# Fitting a minibinder to a cyclin-dependent kinase regulatory subunit

The surface this binder covers is a patch of β-strands and neighboring loops on the cyclin-dependent kinases regulatory subunit of Ceraceosorus. The strands display tyrosine, histidine, isoleucine and leucine side chains, while the loops add more rings and several acidic groups. The binder is a helical protein of 63 residues that meets the patch mainly through helix 3.

Target sequence: MAARAQPRAGGAAAGAAAGQQAAQAQAAQAQARRERAAEPTWEDYVNRIHYSDHYSDDEWQYRHVIIPKGMLKQLPKEYFDSEEPEVLRILKENEWRSIGIQQSMGWVHYEVHAPEPHILLFRRPKPAA

Starting binder sequence: MREEFRRLWRELREALDRDDEEAFSRAMAEAEALLKDREYRRRARIILGIWSDQYRRKRRARQ

Predicted starting complex, target first:
């Protein structure tokens, strides 16, 4: 019996009040599989996301976010371009947040670089003066 | 224009993968020169940002 929905923002204290057995007999097999060597959990992947420093031009502030390649391989197929299935399409805010990317409001996924699809390119308008 | 940025991206990736610092520096300098051209400036800045970050990350990983 499968454990819990992935990819959830942290199982940390997923309900600190919960603590529990409800998931646990059914989770044990899935957990044991994940604890067998070499298989990171989704939370492990989220913790490995790299967020670059910001850089800018006259109009935009930019940053890139590098997700683990293993995370990329597990993304829903609908996040990929229909004609180039190895290349992400432009994701909406709720979509890239659902991956586990955490950054302030205003960032827009604006471009895809196909040779390294695990690097997501973000920009946002610079504040007035 | 897009062909130029694809070439630079490929050269940077290959140079970093094989630890060819001279080739990496040469490609970064080429991207830096493109900052002076209004048409290419935005893309050049993105290349410089990404590949400076990639370089630092790789060097840190060796430590």
């Amino acid at each position: 019996m499968a454990a819990r929905a992935q990819p959830r923002a942290g199982g940390a204290a997923a309900g600190a009040a919960a603590g529990q057995q409800a998931a646990q007999a059914q989770a044990a097999q899935a957990q044991a599989r994940r604890e067998r060597a070499a298989e990171p959990t989704w939370e492990d992947y989220v913790n490995r996301i790299h967020y670059s420093d910001h850089y800018s031009d006259d109009e935009w502030q930019y940053r890139h976010v590098i997700i683990p390649k293993g995370m990329l391989k597990q993304l829903p197929k609908e996040y990929f371009d229909s004609e180039e299935p190895e290349v992400l399409r432009i994701l909406k805010e709720n979509e890239w947040r659902s991956i586990g990317i955490q950054q302030s409001m205003g960032w827009v996924h604006y471009e895809v670089h196909a040779p390294e699809p695990h690097i997501l390119l973000f920009r946002r308008p610079k504040p007035a003066a | 224009m897009r062909e130029e940025f694809r070439r630079l991206w490929r050269e940077l990736r290959e140079a970093l993968d094989r630890d060819d610092e001279e080739a990496f520096s040469r490609a970064m300098a080429e991207a830096e020169a493109l900052l002076k051209d209004r048409e290419y400036r935005r893309r050049a800045r993105i290349i410089l940002g990404i590949w400076s970050d990639q370089y630092r990350r790789k060097r840190r990983a060796r430590q």

Every structure here is predicted, and every outcome comes from comparing computed interfaces rather than from measurement. Each mutant makes one replacement in the baseline, meaning the best binder so far, beginning with the starting sequence.

## Mutant 1

Q: In helix 1, binder W9 rests against target H113 and forms a hydrogen bond with it. What follows from W to H at position 9?

A: Predicted affinity is higher, and this mutant becomes the baseline. H9 still lies against target H113, without the hydrogen bond, and binder I50 now reaches that histidine too. The smaller ring may let the surrounding side chains settle closer.

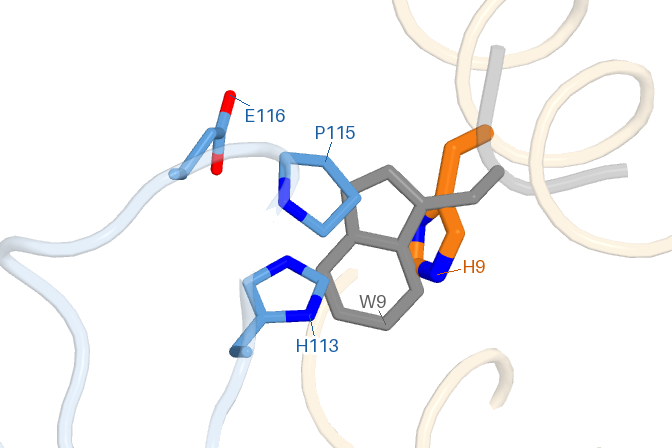
W to H at position 9, with the old side chain in gray, the new one in orange, and target H113, P115 and E116 in blue. Here and below, any dashes link polar atoms that lie close in one sampled model; only those that persist from model to model count as bonds in the text.

## Mutant 2

Q: Binder R57, in helix 3, leans on target H50. How does R to L at position 57 fare?

A: Computed binding is essentially unchanged, so the baseline keeps R57. Leucine also contacts target H50, while binder R45 loses touch with target Y62. The contact with this histidine apparently does not require a positive charge.

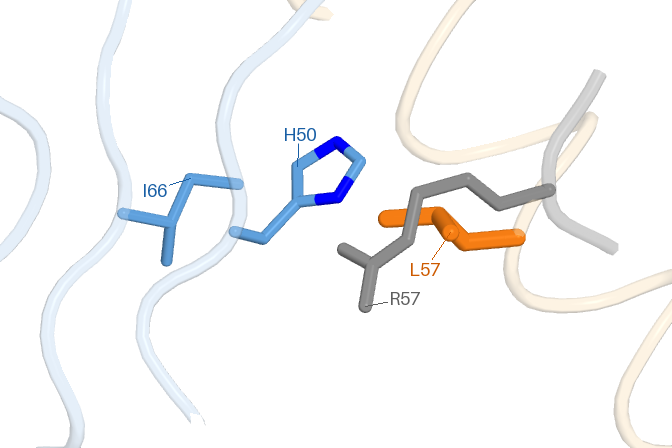
R to L at position 57, beside target H50 and I66.

## Mutant 3

Q: Binder R42, in helix 3, forms a salt bridge with target E111. What is the effect of R to V at position 42?

A: The mutant is strongly disfavored by the calculation and is dropped. It cannot be placed reliably on the target. A short, uncharged valine cannot pair with glutamate, and the missing salt bridge is a likely cause.

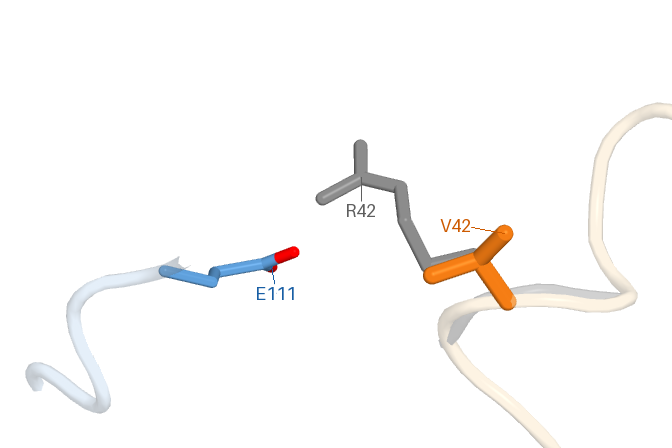
R to V at position 42, with the mutant laid onto the earlier design's pose near target E111.

## Mutant 4

Q: Binder D53, in helix 3, hydrogen-bonds to target H50 and H64 and sits against both of them and target S52. What does D to E at position 53 do?

A: Predicted affinity is far lower, and D53 stays. The binding geometry becomes uncertain. Glutamate keeps the charge but adds a methylene group, which suggests that the target's histidines need the carboxylate at a particular distance from the helix.

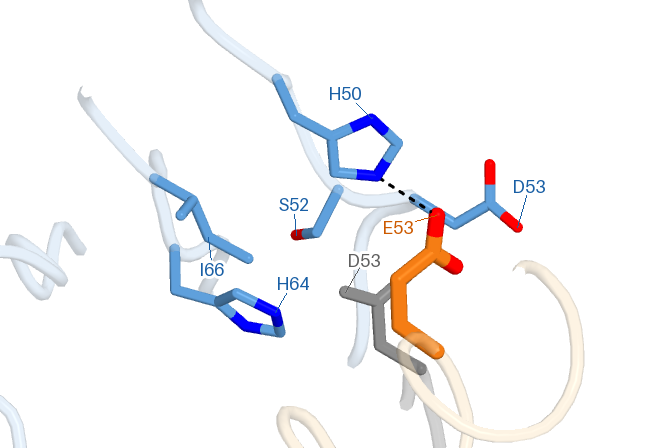
D to E at binder position 53, with target H50, S52, D53, H64 and I66.

## Mutant 5

Q: Binder H9 lies against target H113. How does H to Q at position 9 compare?

A: The two perform about equally in silico, and H9 is retained. Glutamine makes a hydrogen bond to target H113 in place of the ring contact, plausibly exchanging one interaction for another of similar worth.

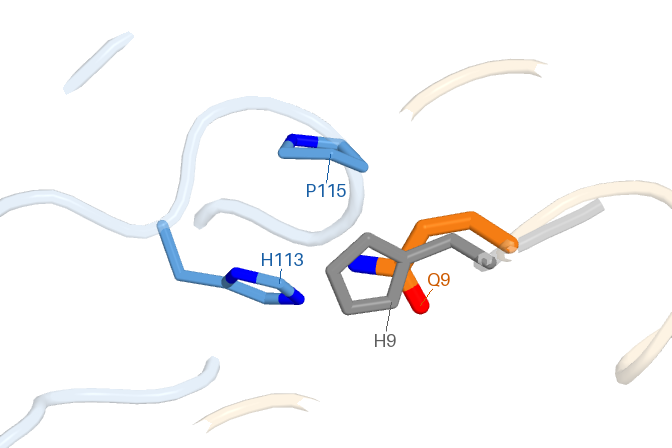
H to Q at position 9, near target H113 and P115.

## Mutant 6

Q: Binder I50, in helix 3, nestles against target H64 and H113. What happens with I to K at position 50?

A: Computed binding goes down sharply, and the replacement is discarded. No dependable arrangement of the complex emerges. The position probably needs nonpolar bulk against the histidine rings, where lysine's charge would be costly to remove from water.

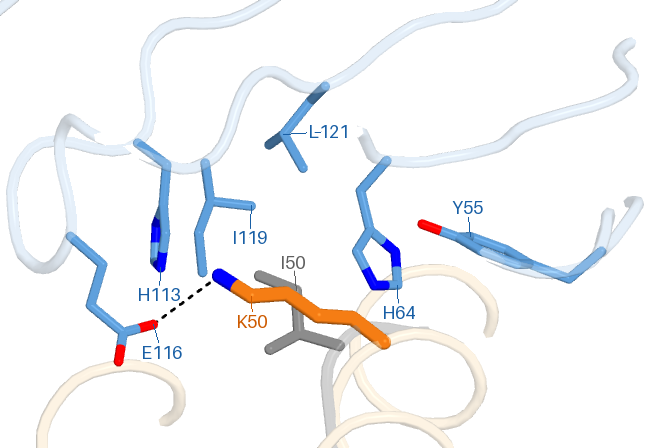
I to K at position 50, among target Y55, H64, H113, E116, I119 and L121.

## Mutant 7

Q: Binder G49, in helix 3, only grazes target Y55 and H64. What comes of G to I at position 49?

A: This mutant underperforms in silico and is set aside. Isoleucine meets target Y55. Binder R6 and H9 gain contact with target P115, and H9 hydrogen-bonds to target H113. However, binder R45 parts from target D57 and Y62, and binder I50 from target H113. The bulky branch may lever helix 3 out of position.

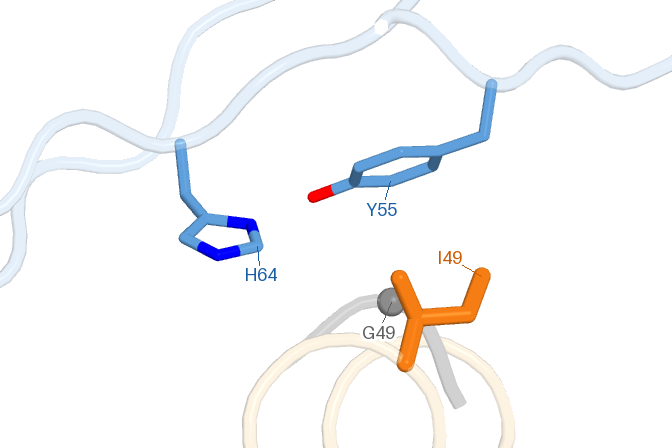
G to I at position 49, facing target Y55 and H64.

## Mutant 8

Q: Binder R42 pairs with the carboxylate of target E111. How does the calculation treat R to P at position 42?

A: The mutant is expected to be a much weaker binder, so R42 remains. Its placement on the target is unresolved. Proline removes the charge and lacks the backbone NH used in helical hydrogen bonds, so it may also distort helix 3.

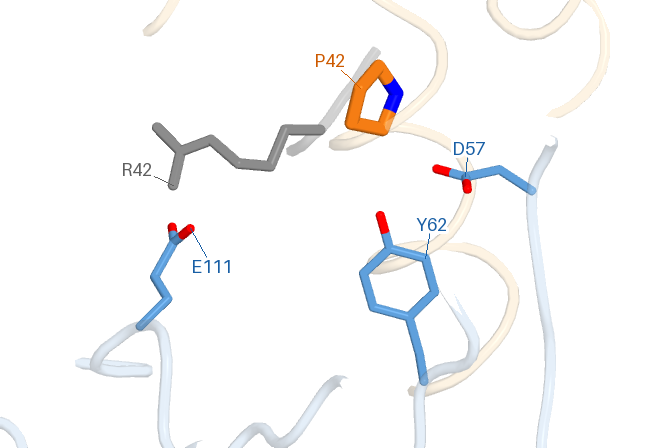
R to P at position 42, with target D57, Y62 and E111.

## Mutant 9

Q: Binder I50 contacts target H64 and H113. What results from I to S at position 50?

A: Predicted affinity is much lower, and the baseline stands. The model settles on no trustworthy pose. Serine is small and uncharged, yet it fares poorly as lysine does, pointing to the loss of isoleucine's hydrophobic surface as the shared problem.

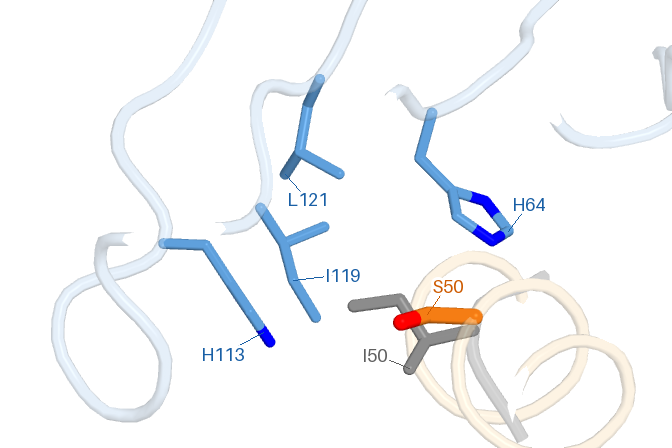
I to S at position 50, near target H64, H113, I119 and L121.

## Mutant 10

Q: Binder R56, in helix 3, makes a salt bridge with the target's own D53. What does R to N at position 56 change?

A: Computed binding holds roughly level, and the replacement is not adopted. Asparagine has no persistent contact with the target. The salt bridge seems to contribute little, perhaps because water satisfies these charges about as well as they satisfy each other.

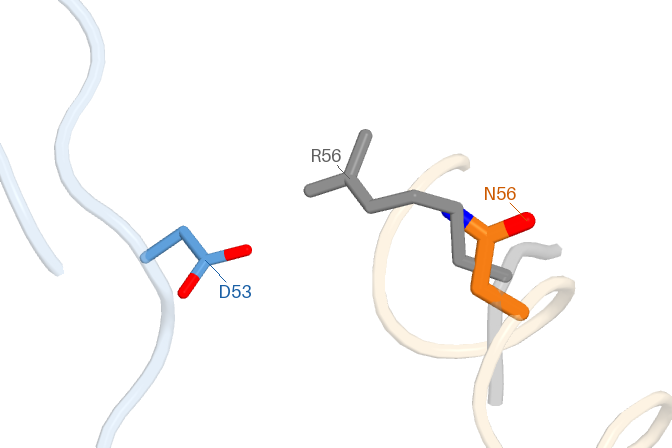
R to N at position 56, opposite target D53.

## Mutant 11

Q: Binder R42 offers its positive charge to target E111. How does R to F at position 42 turn out?

A: It underperforms by a wide margin in silico and is not kept. The predicted complex is too uncertain for its contacts to be read. With valine, proline and now a large aromatic all disfavored, the likeliest requirement is arginine's combination of reach and charge.

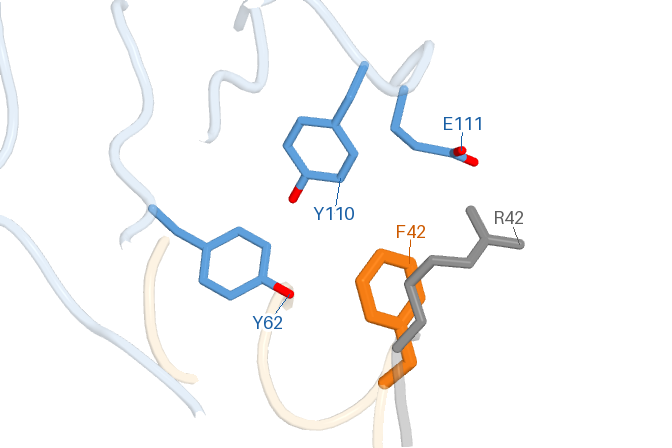
R to F at position 42, beside target Y62, Y110 and E111.

## Mutant 12

Q: Binder I46, in helix 3, makes a hydrophobic contact with target L121. What follows from I to R at position 46?

A: The calculation disfavors it, leaving I46 in place. The new arginine still touches target L121 and forms a salt bridge with target E111. Meanwhile binder R42 loses its own bridge to that glutamate, and binder R45 leaves target Y62. The added charge appears to displace an existing partner.

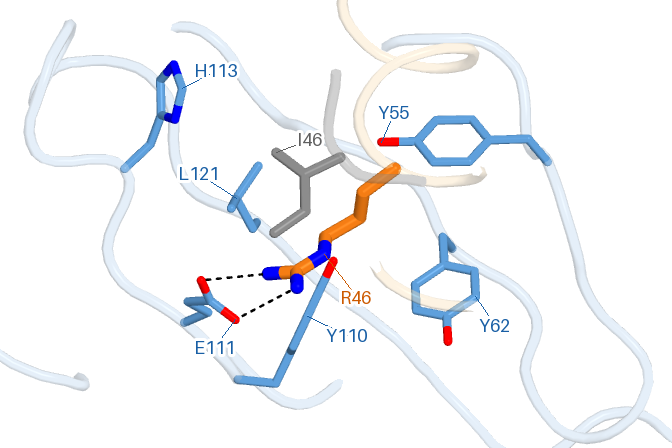
I to R at position 46, among target Y55, Y62, Y110, E111, H113 and L121.

## Mutant 13

Q: Binder G49 makes only glancing contact with target Y55 and H64. What is the effect of G to A at position 49?

A: Computed binding goes up, and A49 joins the baseline. Its methyl group rests on target Y55, and binder H9 gains contact with target P115. Binder R45 gives up target D57 and Y62, and binder D53 gives up target S52. Alanine probably fills a space too tight for isoleucine, and it also favors a helix more than glycine does.

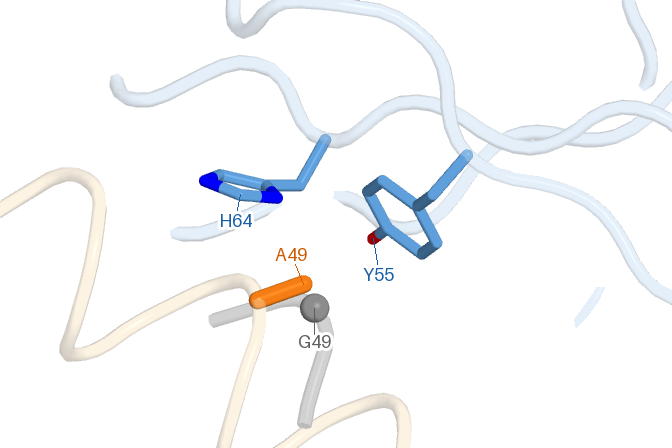
G to A at position 49, facing target Y55 and H64.

## Mutant 14

Q: Binder R57 lies along target H50. How does R to M at position 57 fare?

A: The mutant outperforms the baseline in silico and takes its place. Methionine contacts the same histidine. Its flexible, sulfur-containing chain may fit the ring especially well. Leucine's neutral result hints that hydrophobicity alone is not enough, although it comes from an earlier baseline.

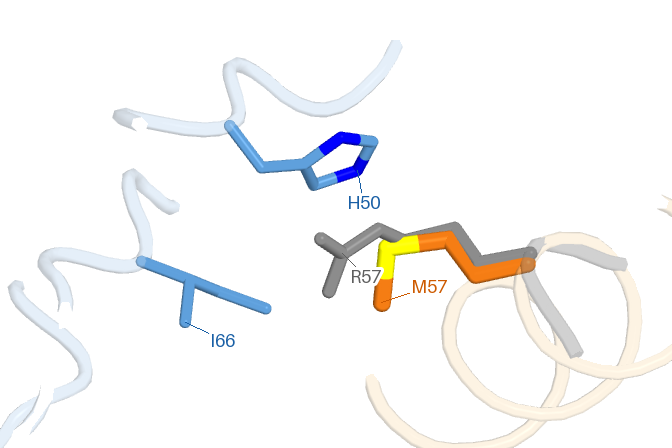
R to M at position 57, beside target H50 and I66.

## Mutant 15

Q: Binder Q54, in helix 3, brushes target I66, E116 and I119. What happens with Q to M at position 54?

A: Predicted affinity is lower, so Q54 is retained. Methionine keeps only a faint contact with target I66, while binder R42 gains one with target Y62. A polar amide may suit the neighborhood of target E116 better, though such light contacts are thin evidence.

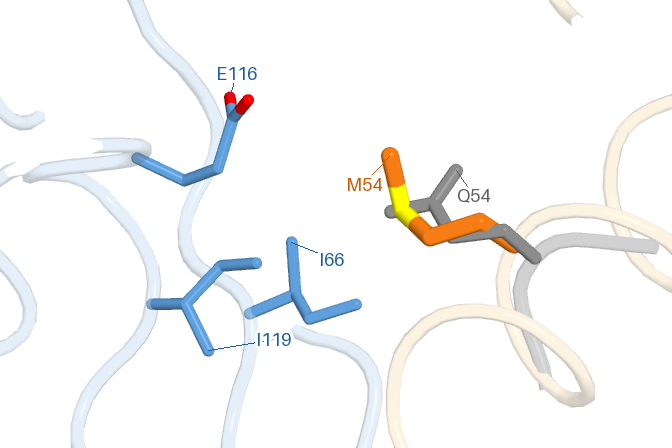
Q to M at position 54, near target I66, E116 and I119.

## Mutant 16

Q: Binder A49 sits against target Y55. What does A to K at position 49 do?

A: A weaker binder is expected, and alanine stays. Lysine also contacts target Y55, so no lost partner explains the decline. Taken with the isoleucine result, it suggests that only a small side chain fits comfortably here.

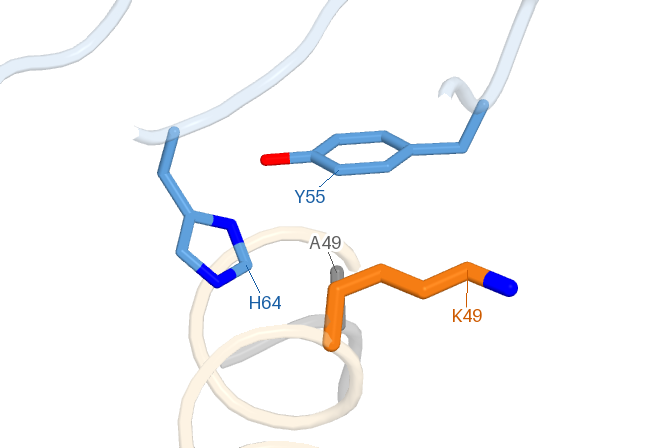
A to K at position 49, with target Y55 and H64.

## Mutant 17

Q: Binder R43, like its helix 3 neighbor R42, forms a salt bridge with target E111. How does R to Y at position 43 compare?

A: Computed binding goes down, and the mutant is dropped. Tyrosine scarcely reaches target E111, and binder I46 loses contact with target L121. Binder R42 now touches target Y62 but lies near the positive target R123. The lost salt bridge, lost packing and possible repulsion could all contribute.

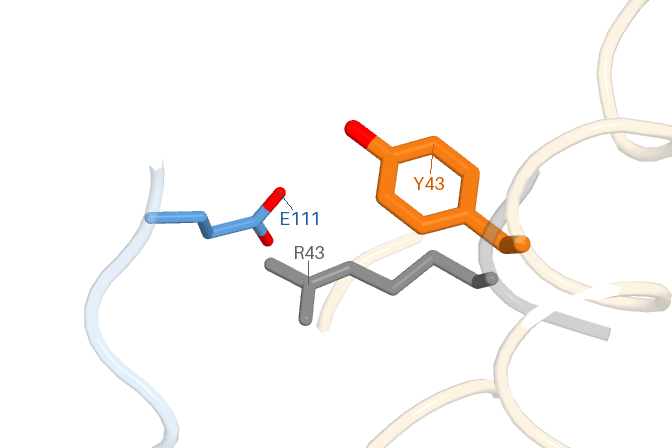
R to Y at position 43, opposite target E111.

## Mutant 18

Q: Binder I47, in helix 3, has no lasting contact with the target. What comes of I to V at position 47?

A: The replacement is favored by the calculation and enters the baseline. Valine makes no consistent target contact either, so the contacts do not explain the gain. A subtle change in the binder's internal packing is one possibility.

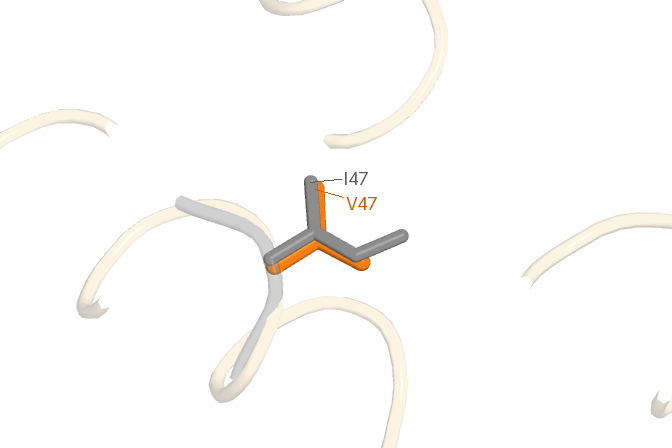
I to V at position 47, with no target residue close enough to be drawn.

## Mutant 19

Q: With V47 in the baseline, binder Q54 still skims target I66, E116 and I119. What does Q to M at position 54 do in this setting?

A: Predicted affinity is far lower, and glutamine stays. Methionine lightly touches target I66 and I119 but not E116. Both tests of this replacement lose the approach to that glutamate, which may reflect a polar preference, but the contacts do not account for so large a drop.

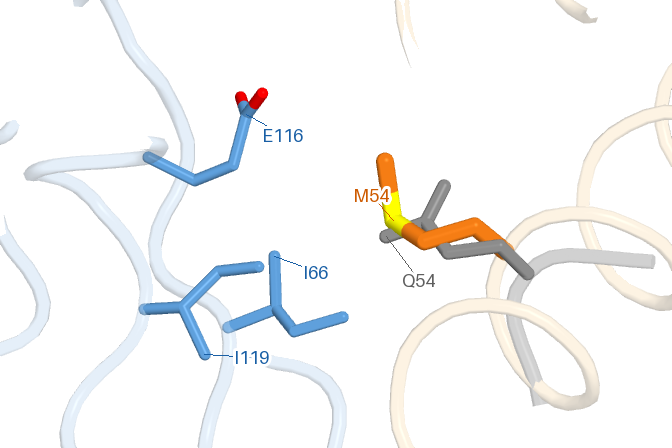
Q to M at position 54, shown with target I66, E116 and I119.

## The resulting design

The best design overall is mutant 18, whose predicted affinity is far higher than that of the starting binder. It carries W to H at position 9, I to V at position 47, G to A at position 49 and R to M at position 57, and its interface is modelled with confidence.

Final binder sequence: MREEFRRLHRELREALDRDDEEAFSRAMAEAEALLKDREYRRRARIVLAIWSDQYRMKRRARQ

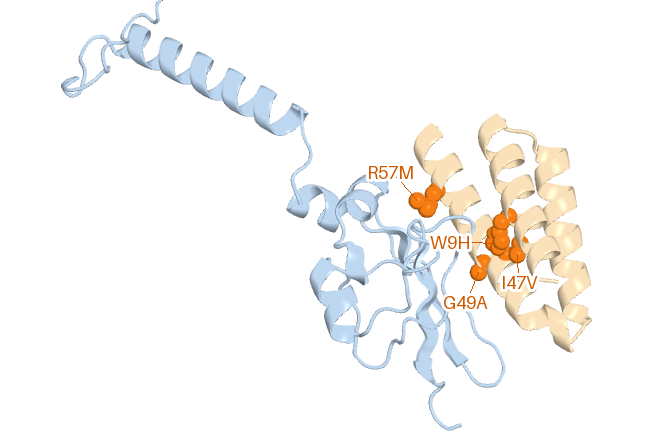
The whole final complex, with the target in pale blue, the binder in pale orange and the side chains that differ from the start as orange spheres.

## What this target wants from a binder

The predictions favor a helix anchored by three kinds of side chain. Binder R42 supplies a long, positive partner for target E111, supported by binder R43. Binder I50 supplies hydrophobic bulk against target H64, H113 and I119, with binder I46 nearby on target L121. Binder D53 supplies a short carboxylate that hydrogen-bonds to target H50 and H64.

Around these anchors, the calculation prefers alanine at position 49 against target Y55, methionine at 57 against target H50, and glutamine over methionine at 54. At position 9, beside target H113, histidine is favored over tryptophan, and glutamine does about as well as histidine. Valine is favored at 47 for reasons the contacts leave open, while the salt bridge from position 56 appears dispensable. In the final model, binder W51 rests on target E116 and binder R13 forms a salt bridge with it, but no mutant tests either.

The predictions argue against removing the positive charge at binder positions 42 or 43, adding a competing arginine at 46, placing a large side chain at 49, making 50 polar or charged, and lengthening the acid at 53.